# Shaping a minibinder for a Chromobacteriaceae polyketide cyclase family protein

The target was a Chromobacteriaceae protein, or possibly one domain of it, annotated as "polyketide cyclase / dehydrase and lipid transport".

Target sequence: MATRSIATQIDIAASPERVWRVLTDWRRYPEWNPFIVGLHGRHEAGARLVATLRPPGGRHLTFRPRLTAFDAGALLAWRGELLVSGLLDGEHRFRLEALDDGGTRLHHGEDFSGILLPLIGGGRLERVRQGFLQMNQALKQRCEALASQAPA

Starting minibinder, 73 residues: MNDYLEEFTEDDFTEEDLEIIRNFDKKYSLEKLQQIVDGLKEYLEKQGLDTEDPEGAKIFRMKFIELIKKLLQ

Predicted starting complex, target first:
Amino acid sequence: MATRSIATQIDIAASPERVWRVLTDWRRYPEWNPFIVGLHGRHEAGARLVATLRPPGGRHLTFRPRLTAFDAGALLAWRGELLVSGLLDGEHRFRLEALDDGGTRLHHGEDFSGILLPLIGGGRLERVRQGFLQMNQALKQRCEALASQAPA
Amino acid sequence: MNDYLEEFTEDDFTEEDLEIIRNFDKKYSLEKLQQIVDGLKEYLEKQGLDTEDPEGAKIFRMKFIELIKKLLQ
Repeated sequence: MATRSIATQIDIAASPERVWRVLTDWRRYPEWNPFIVGLHGRHEAGARLVATLRPPGGRHLTFRPRLTAFDAGALLAWRGELLVSGLLDGEHRFRLEALDDGGTRLHHGEDFSGILLPLIGGGRLERVRQGFLQMNQALKQRCEALASQAPA
Repeated sequence: MNDYLEEFTEDDFTEEDLEIIRNFDKKYSLEKLQQIVDGLKEYLEKQGLDTEDPEGAKIFRMKFIELIKKLLQ
């Protein structure tokens, strides 16, 4: 069984609590998120979500992952079928690490697995990585703008 | 709107391709599908194809779909 991983990170000058609030206010994703343009569901581990992605190139893709972690201020993760059930799956993770200066290091990644993974090739995964980087930068900008408006 | 064809050339599978894969999975087993993917990958790499390269992966996908369509007949 083939596996691959995407791992990115970015430091955000805002507390983990502020980053978490922005990250989990899914109703507002269309306002700022260039990669995940819609995300709906209950904030409860085990819940089925509806996610709409806009990878570079402009096409919307919709899938229904299951929330696997919703640990306030620390970990948001979900798992779902990316093509066909059991043949290509992914687990998407956002982990928040508190920094000594009061900021947050976001670890944003995904683990891919499945029989069809060798057919995807590195080019597709690189486009997904670029989408993650775009989202990371947008999240940073929104969190930092909000922190400067209402310093704690 | 002029980039639609570029977007499709970077898609891993079309909707038609996905339907073919679903039909194969329904008719056969995951073990059989794994054997086909592994065997075809090995064969193409012995012929000089770099399946990690974007163009190599595209050829791999095309040959894979062609093979399972033939097996479904």

The starting binder covered a hydrophobic stretch of the target comprising I115, L116, P118, L119 and I120, mostly with its second and third helices. Its first helix reached target L83, and D12, in its N-terminal loop, formed a salt bridge with target R124. Both the structures and the effects on binding were computational predictions, not measured in any experiment.

## Helix 2 and the N-terminal loop

The first candidate, V37→I + D38→P + E66→Y, was strongly disfavored by the calculation relative to the start. Binder V37 had rested against target P118, while D38 and E66 had no stable partners. The candidate could not be placed reliably on the target. Proline lacks a backbone amide hydrogen and may have disrupted helix 2, though its effect was not isolated.

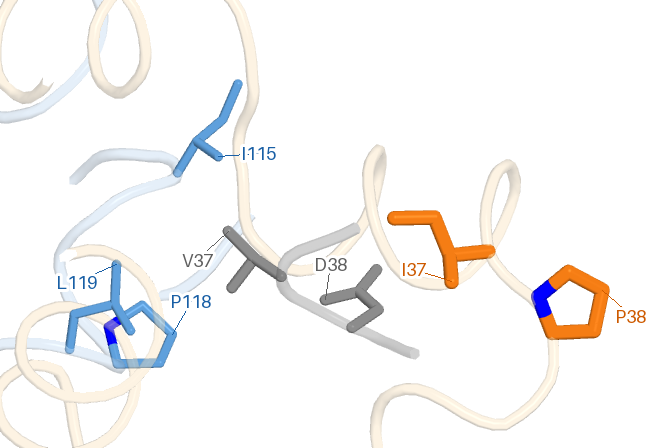
V37→I and D38→P overlaid on the earlier pose near target I115, P118 and L119, with old side chains gray, new ones orange and target residues blue. Only one of the repeated predictions is pictured each time, with dashes for its possible hydrogen bonds; the text follows the consensus of the predictions, so the two can differ.

With E7→I + D11→E + D25→I, predicted affinity rose sharply. In a shifted pose, binder I7 met target F63, and I25 in helix 1 met target L87, where the original acids had made little or no contact. D11 had only grazed target R124, whereas the longer E11 formed salt bridges with both R124 and R127. Hydrophobic packing and charge pairing may both have helped, and all three changes were carried forward.

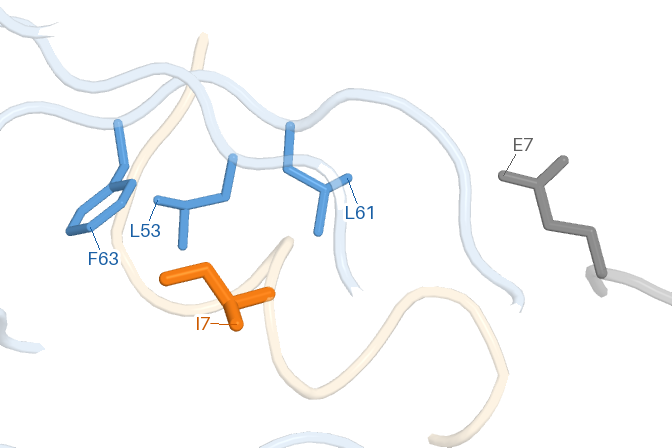
E7→I near target L53, L61 and F63, with the old binder overlaid on the new pose.

## The loops and the helical face

L5→D + L49→I + E52→N left predicted binding essentially unchanged from the best design so far, and was not kept. Binder positions 5 and 49 had no lasting contact before or after. E52's salt bridge to target R4 gave way to a faint touch on target G121 and G122, and binder E10 lost its bridge to target R59, suggesting that neither pair was essential.

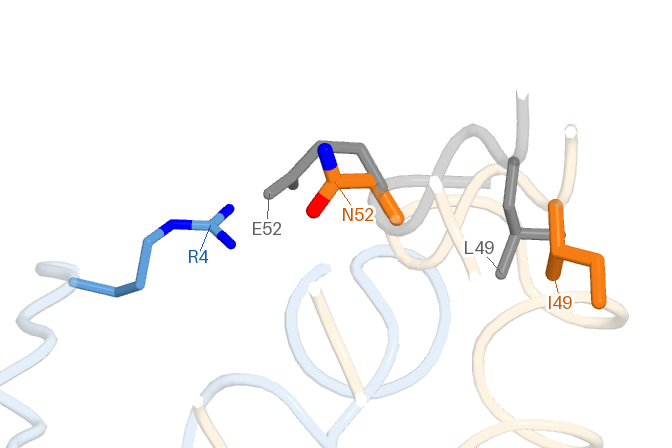
E52→N and L49→I, shown with target R4.

F60→E was predicted to diminish binding severely. The phenylalanine in helix 3 had lain against target P118 and L119, and with glutamate no dependable pose emerged. A carboxylate is costly to strip of water, and these nonpolar partners presumably offered nothing in return.

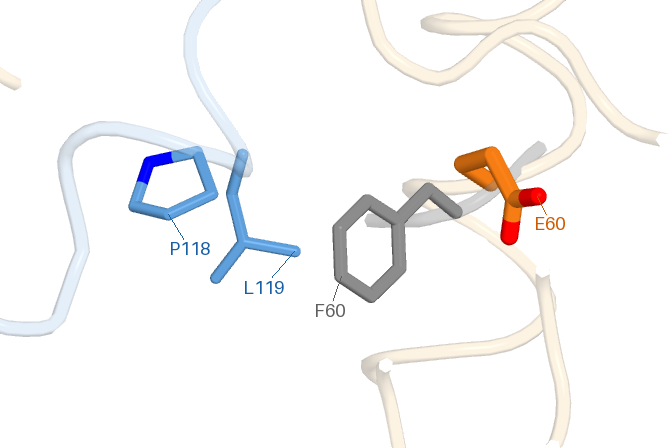
F60→E overlaid on the earlier pose beside target P118 and L119.

For I7→E + E10→S + R61→K, predicted binding was reduced. Binder position 7 moved from target F63 to L61, and serine gave up the salt bridge to target R59. Lysine still touched target L119 but lacked arginine's hydrogen bond to that residue's backbone. Any of these differences could have contributed.

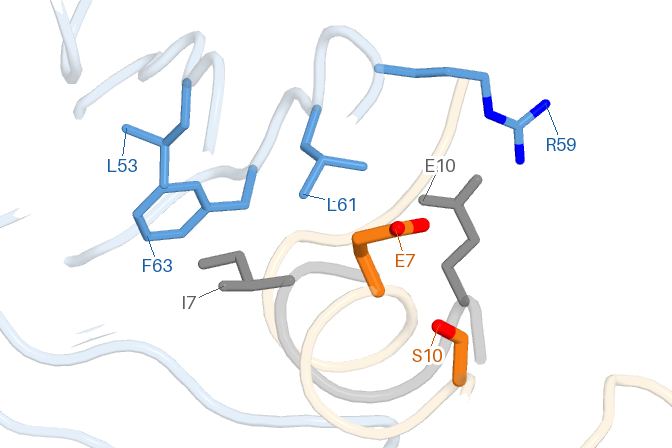
I7→E and E10→S with target L53, R59, L61 and F63.

The calculation heavily disfavored N2→E + Q34→M + V37→F. Binder Q34 and V37 had both leaned on target I115, N2 had no regular partner, and the candidate found no convincing placement. A phenyl ring may have been too bulky at position 37, but the accompanying changes left that uncertain.

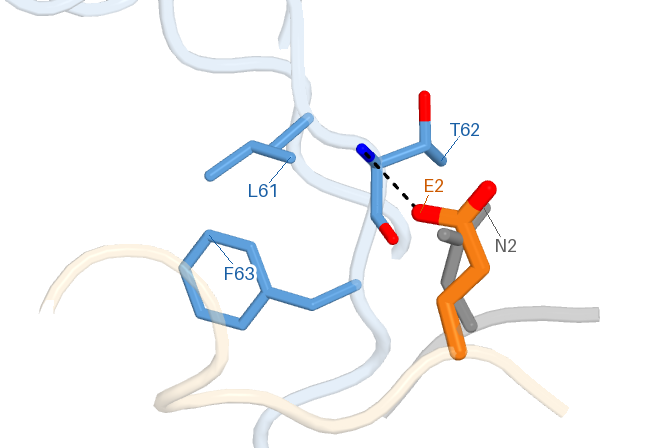
N2→E with target L61, T62 and F63.

Predicted affinity fell steeply with R22→W + K41→G + R61→P. Tryptophan covered target L83 and V84, where arginine had only brushed L83. However, glycine lost K41's contact with target P118, and proline lost R61's hydrogen bond to the target L119 backbone. Both glycine and proline tend to destabilize helices, so the binder's fold may also have suffered.

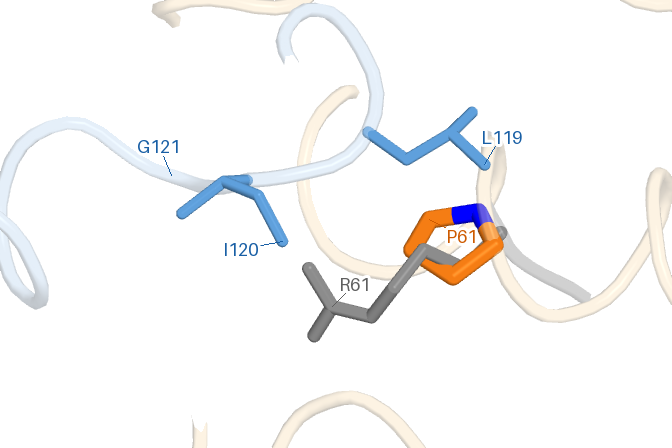
R61→P beside target L119, I120 and G121.

N2→V made no appreciable difference to predicted binding and was not retained. Valine skimmed target T62 and F63, where asparagine had made no consistent contact. As the pose shifted, binder L5 also reached target E81, L88 and D89, so additional contacts did not by themselves make a better design.

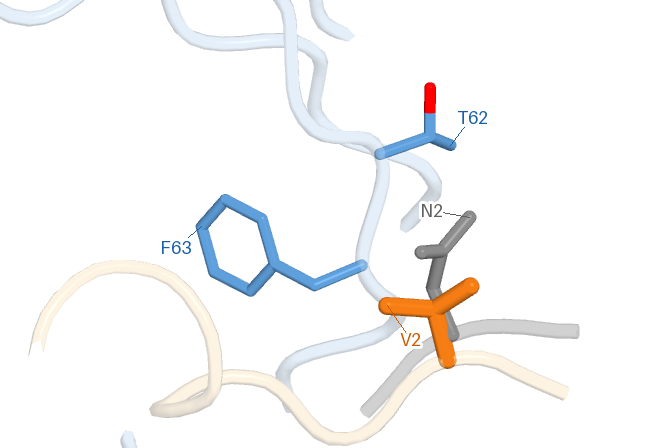
N2→V near target T62 and F63.

After E10→Q, predicted binding was about the same, and binder E10 stayed. Its salt bridge to target R59 became a neutral hydrogen bond in the candidate, while binder D3, Y4 and L5 found target leucines. Either the charge mattered little or the rearranged loop made up for it.

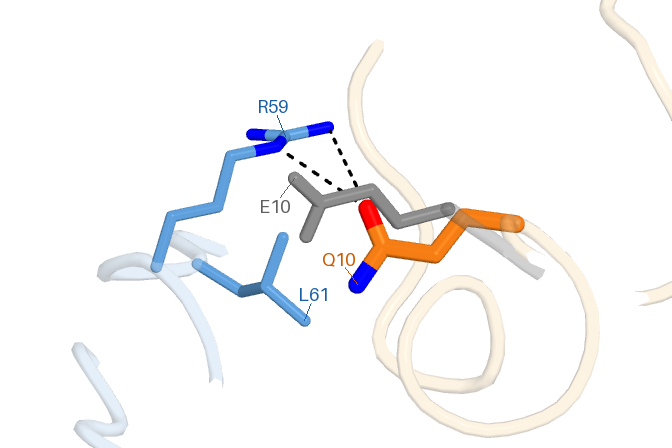
E10→Q with target R59 and L61.

F60→W was predicted to boost binding, and this candidate became the best design so far. Tryptophan kept the same partners, target P118 and L119, and its broader ring plausibly covered them better, consistent with glutamate's poor showing here. The pose also shifted: binder D3 hydrogen-bonded to the backbone of target R64, and L5 settled against target G80 and L88. Part of the gain may therefore have been indirect.

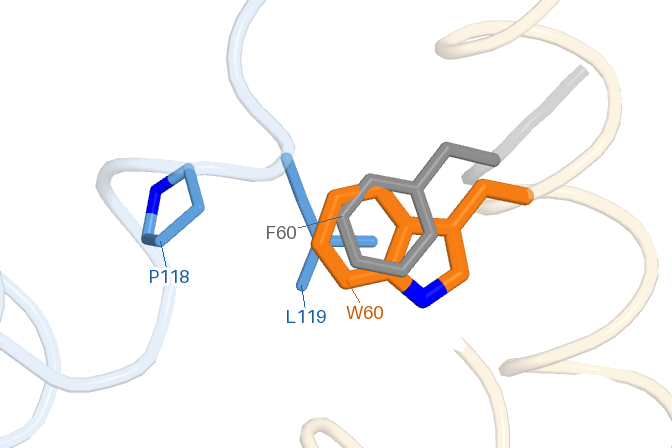
F60→W beside target P118 and L119.

## The N-terminal loop against the target's strands

On its own, I7→E made predicted affinity fall sharply. By this stage the isoleucine nestled among target L88, F112, R124, L125 and V128, with a hydrogen bond from its backbone to R124. Glutamate lay against target L61 instead. The largely nonpolar pocket appeared unsuited to a charge, which suggests that E7→I had contributed to the earlier gain.

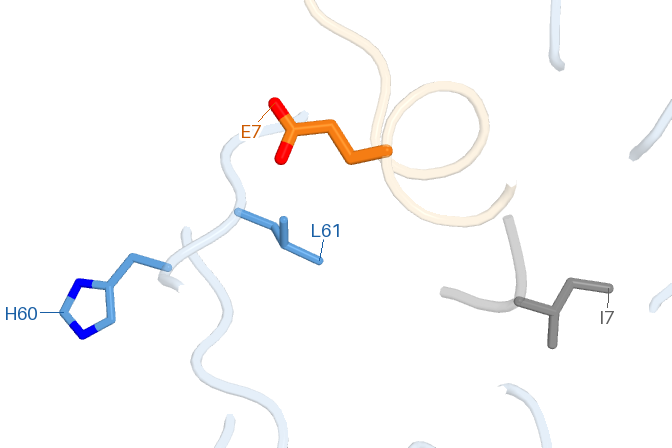
I7→E near target H60 and L61, with the old binder overlaid on the new pose.

E6→W + V37→M + W60→Y greatly reduced predicted binding. Binder W6 spread across target residues including F35, F63, F112 and F132, but lacked E6's hydrogen bond to target H92. M37 added target L116 to its partners, and Y60 stayed on target P118 and L119. Binder D3 and T9 lost hydrogen bonds, but the contacts did not clearly explain so large a drop.

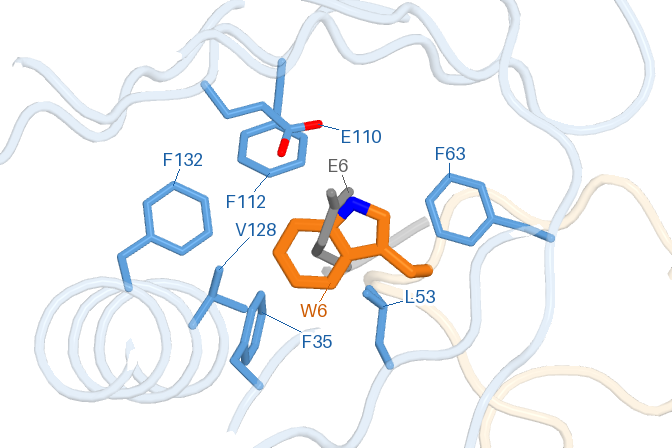
E6→W among target F35, L53, F63, E110, F112, V128 and F132.

The candidate L5→A + L18→H + R61→M was disfavored by a wide margin in the calculation. Binder L5 had touched target G80, L88 and D89, L18 had touched target L82, and R61 had bonded to the target L119 backbone. No trustworthy pose remained. Shrinking one leucine, making another polar and removing a hydrogen-bond donor could each have weakened the interface.

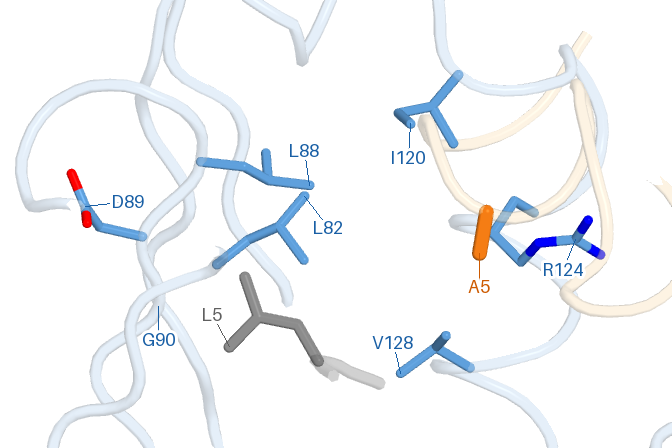
L5→A overlaid on the earlier pose near target residues including L82, L88, D89 and G90.

With D12→W, predicted affinity fell. Aspartate had touched target I120, hydrogen-bonded to the backbone of target G121 and paired with target R124. Tryptophan lay against I120 and R124 without either polar interaction, and its extra surface apparently did not compensate.

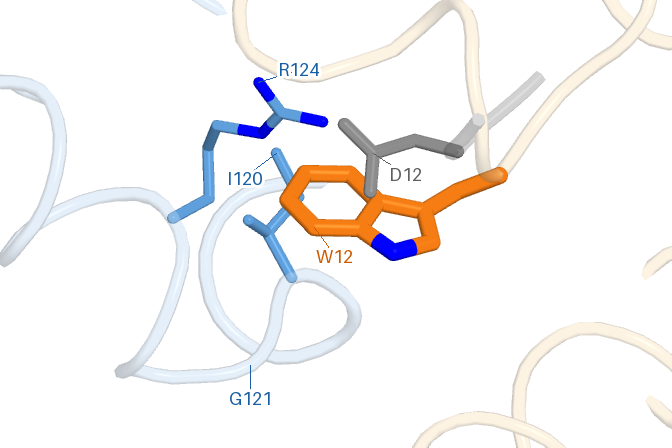
D12→W with target I120, G121 and R124.

E6→R was neither favored nor disfavored to any clear degree, and was not adopted. Glutamate had contacted target F35, L53 and V128 and hydrogen-bonded to target H92, but sat near the similarly charged target E110. Arginine moved away to target L82, while binder Y4 took up target L53 and F63. Relief of repulsion and this repacking may have balanced the losses.

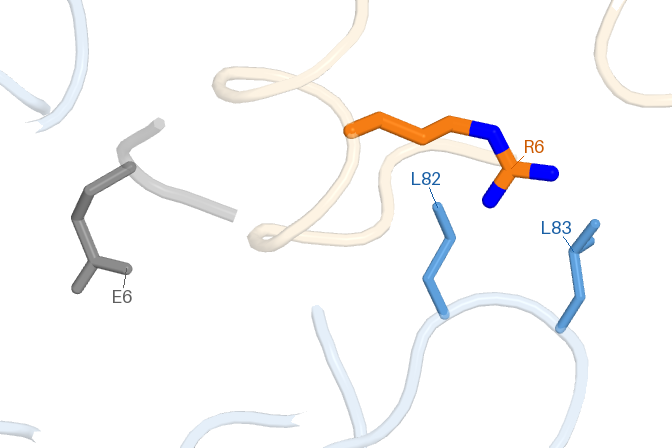
E6→R near target L82 and L83, with the old binder overlaid on the new pose.

F8→Y was predicted to diminish binding greatly. Phenylalanine had sat among target L82, L88 and I120. Tyrosine relocated to target F112 and V128 and hydrogen-bonded to target E110, while binder E6 lost its packing against target F35 and L53. The added hydroxyl probably suited the original nonpolar niche poorly and drew the loop into another arrangement.

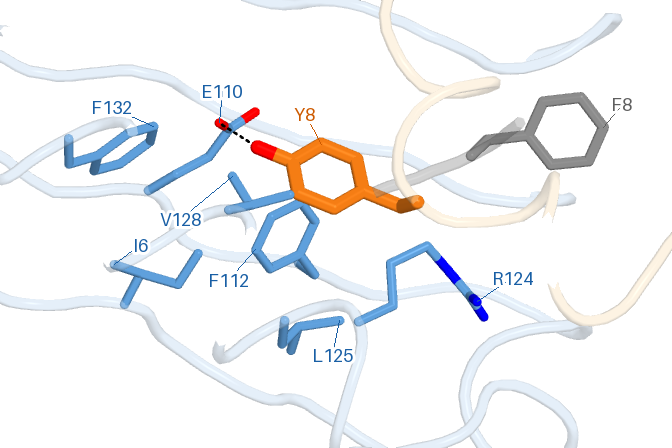
F8→Y among target residues including E110, F112, R124 and V128.

## Helix 1 and the N-terminus

With R22→I, predicted binding was reduced. Arginine in helix 1 had rested on target L83, and isoleucine reached both L83 and V84, so local packing did not explain the decline. The cost may have come from the shifted pose, in which binder E6 parted from target F35, L53 and H92, although E6→R had tolerated a similar loss.

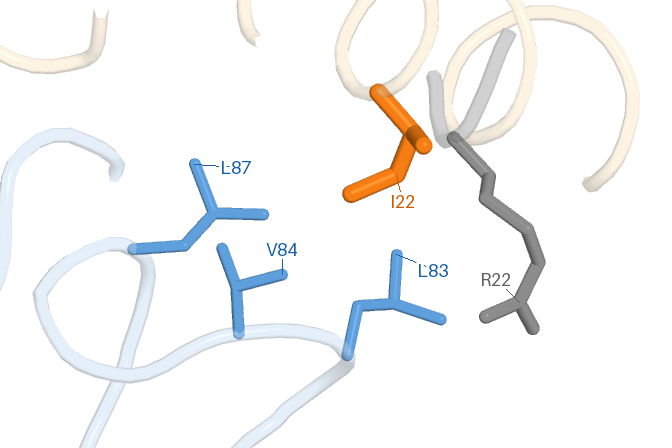
R22→I with target L83, V84 and L87.

M1→G improved predicted binding and was kept. Neither residue at the binder's N-terminus made lasting contact with the target, so there was no direct explanation. Elsewhere, binder L18 and I21 gained target L83, E6 exchanged target F35 for F63, and T9 let go of target R124.

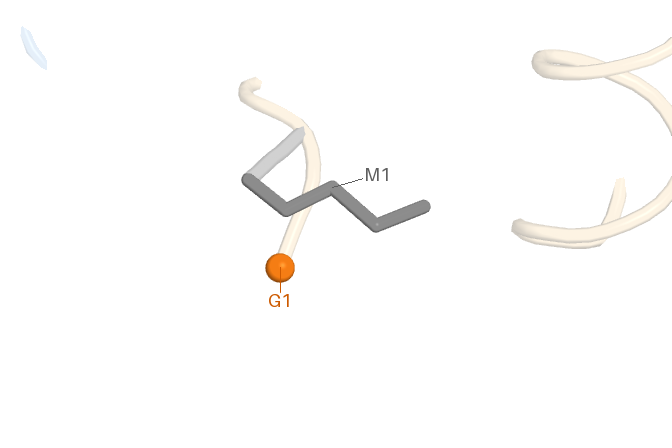
M1→G, with no target residue near enough to be drawn.

## The whole interface

The best design overall carried M1→G + E7→I + D11→E + D25→I + F60→W. Its predicted binding was far better than that of the start, and its interface was modeled with confidence.

Final sequence: GNDYLEIFTEEDFTEEDLEIIRNFIKKYSLEKLQQIVDGLKEYLEKQGLDTEDPEGAKIWRMKFIELIKKLLQ

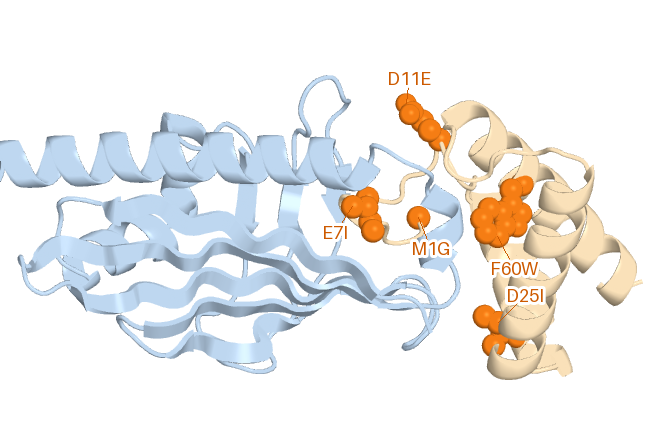
The final complex, with the target pale blue, the binder pale orange and side chains that differ from the start as orange spheres.

The predictions favored a binder that gripped this target with both its helices and its N-terminal loop. In the helices, they favored a large aromatic at binder position 60, tryptophan over phenylalanine, against target P118 and L119. Binder L30, L33, V37 and F64 extended that hydrophobic face over target I115, L116 and L119, while I21 and I25 covered target L87. In the loop, they favored isoleucine at 7 and phenylalanine at 8 in nonpolar pockets, with aspartate at 12 opposite target R124. Binder positions 2, 6 and 10 each tolerated a change of chemistry, and glycine was preferred to methionine at position 1.

The calculation argued against acids at binder positions 7 and 60, tyrosine at 8, tryptophan at 12 and isoleucine at 22. More tentatively, because these changes came only in combinations, it favored keeping the compact valine at 37, keeping arginine at 61 for its hydrogen bond to the target backbone, and introducing no proline or glycine into the helices.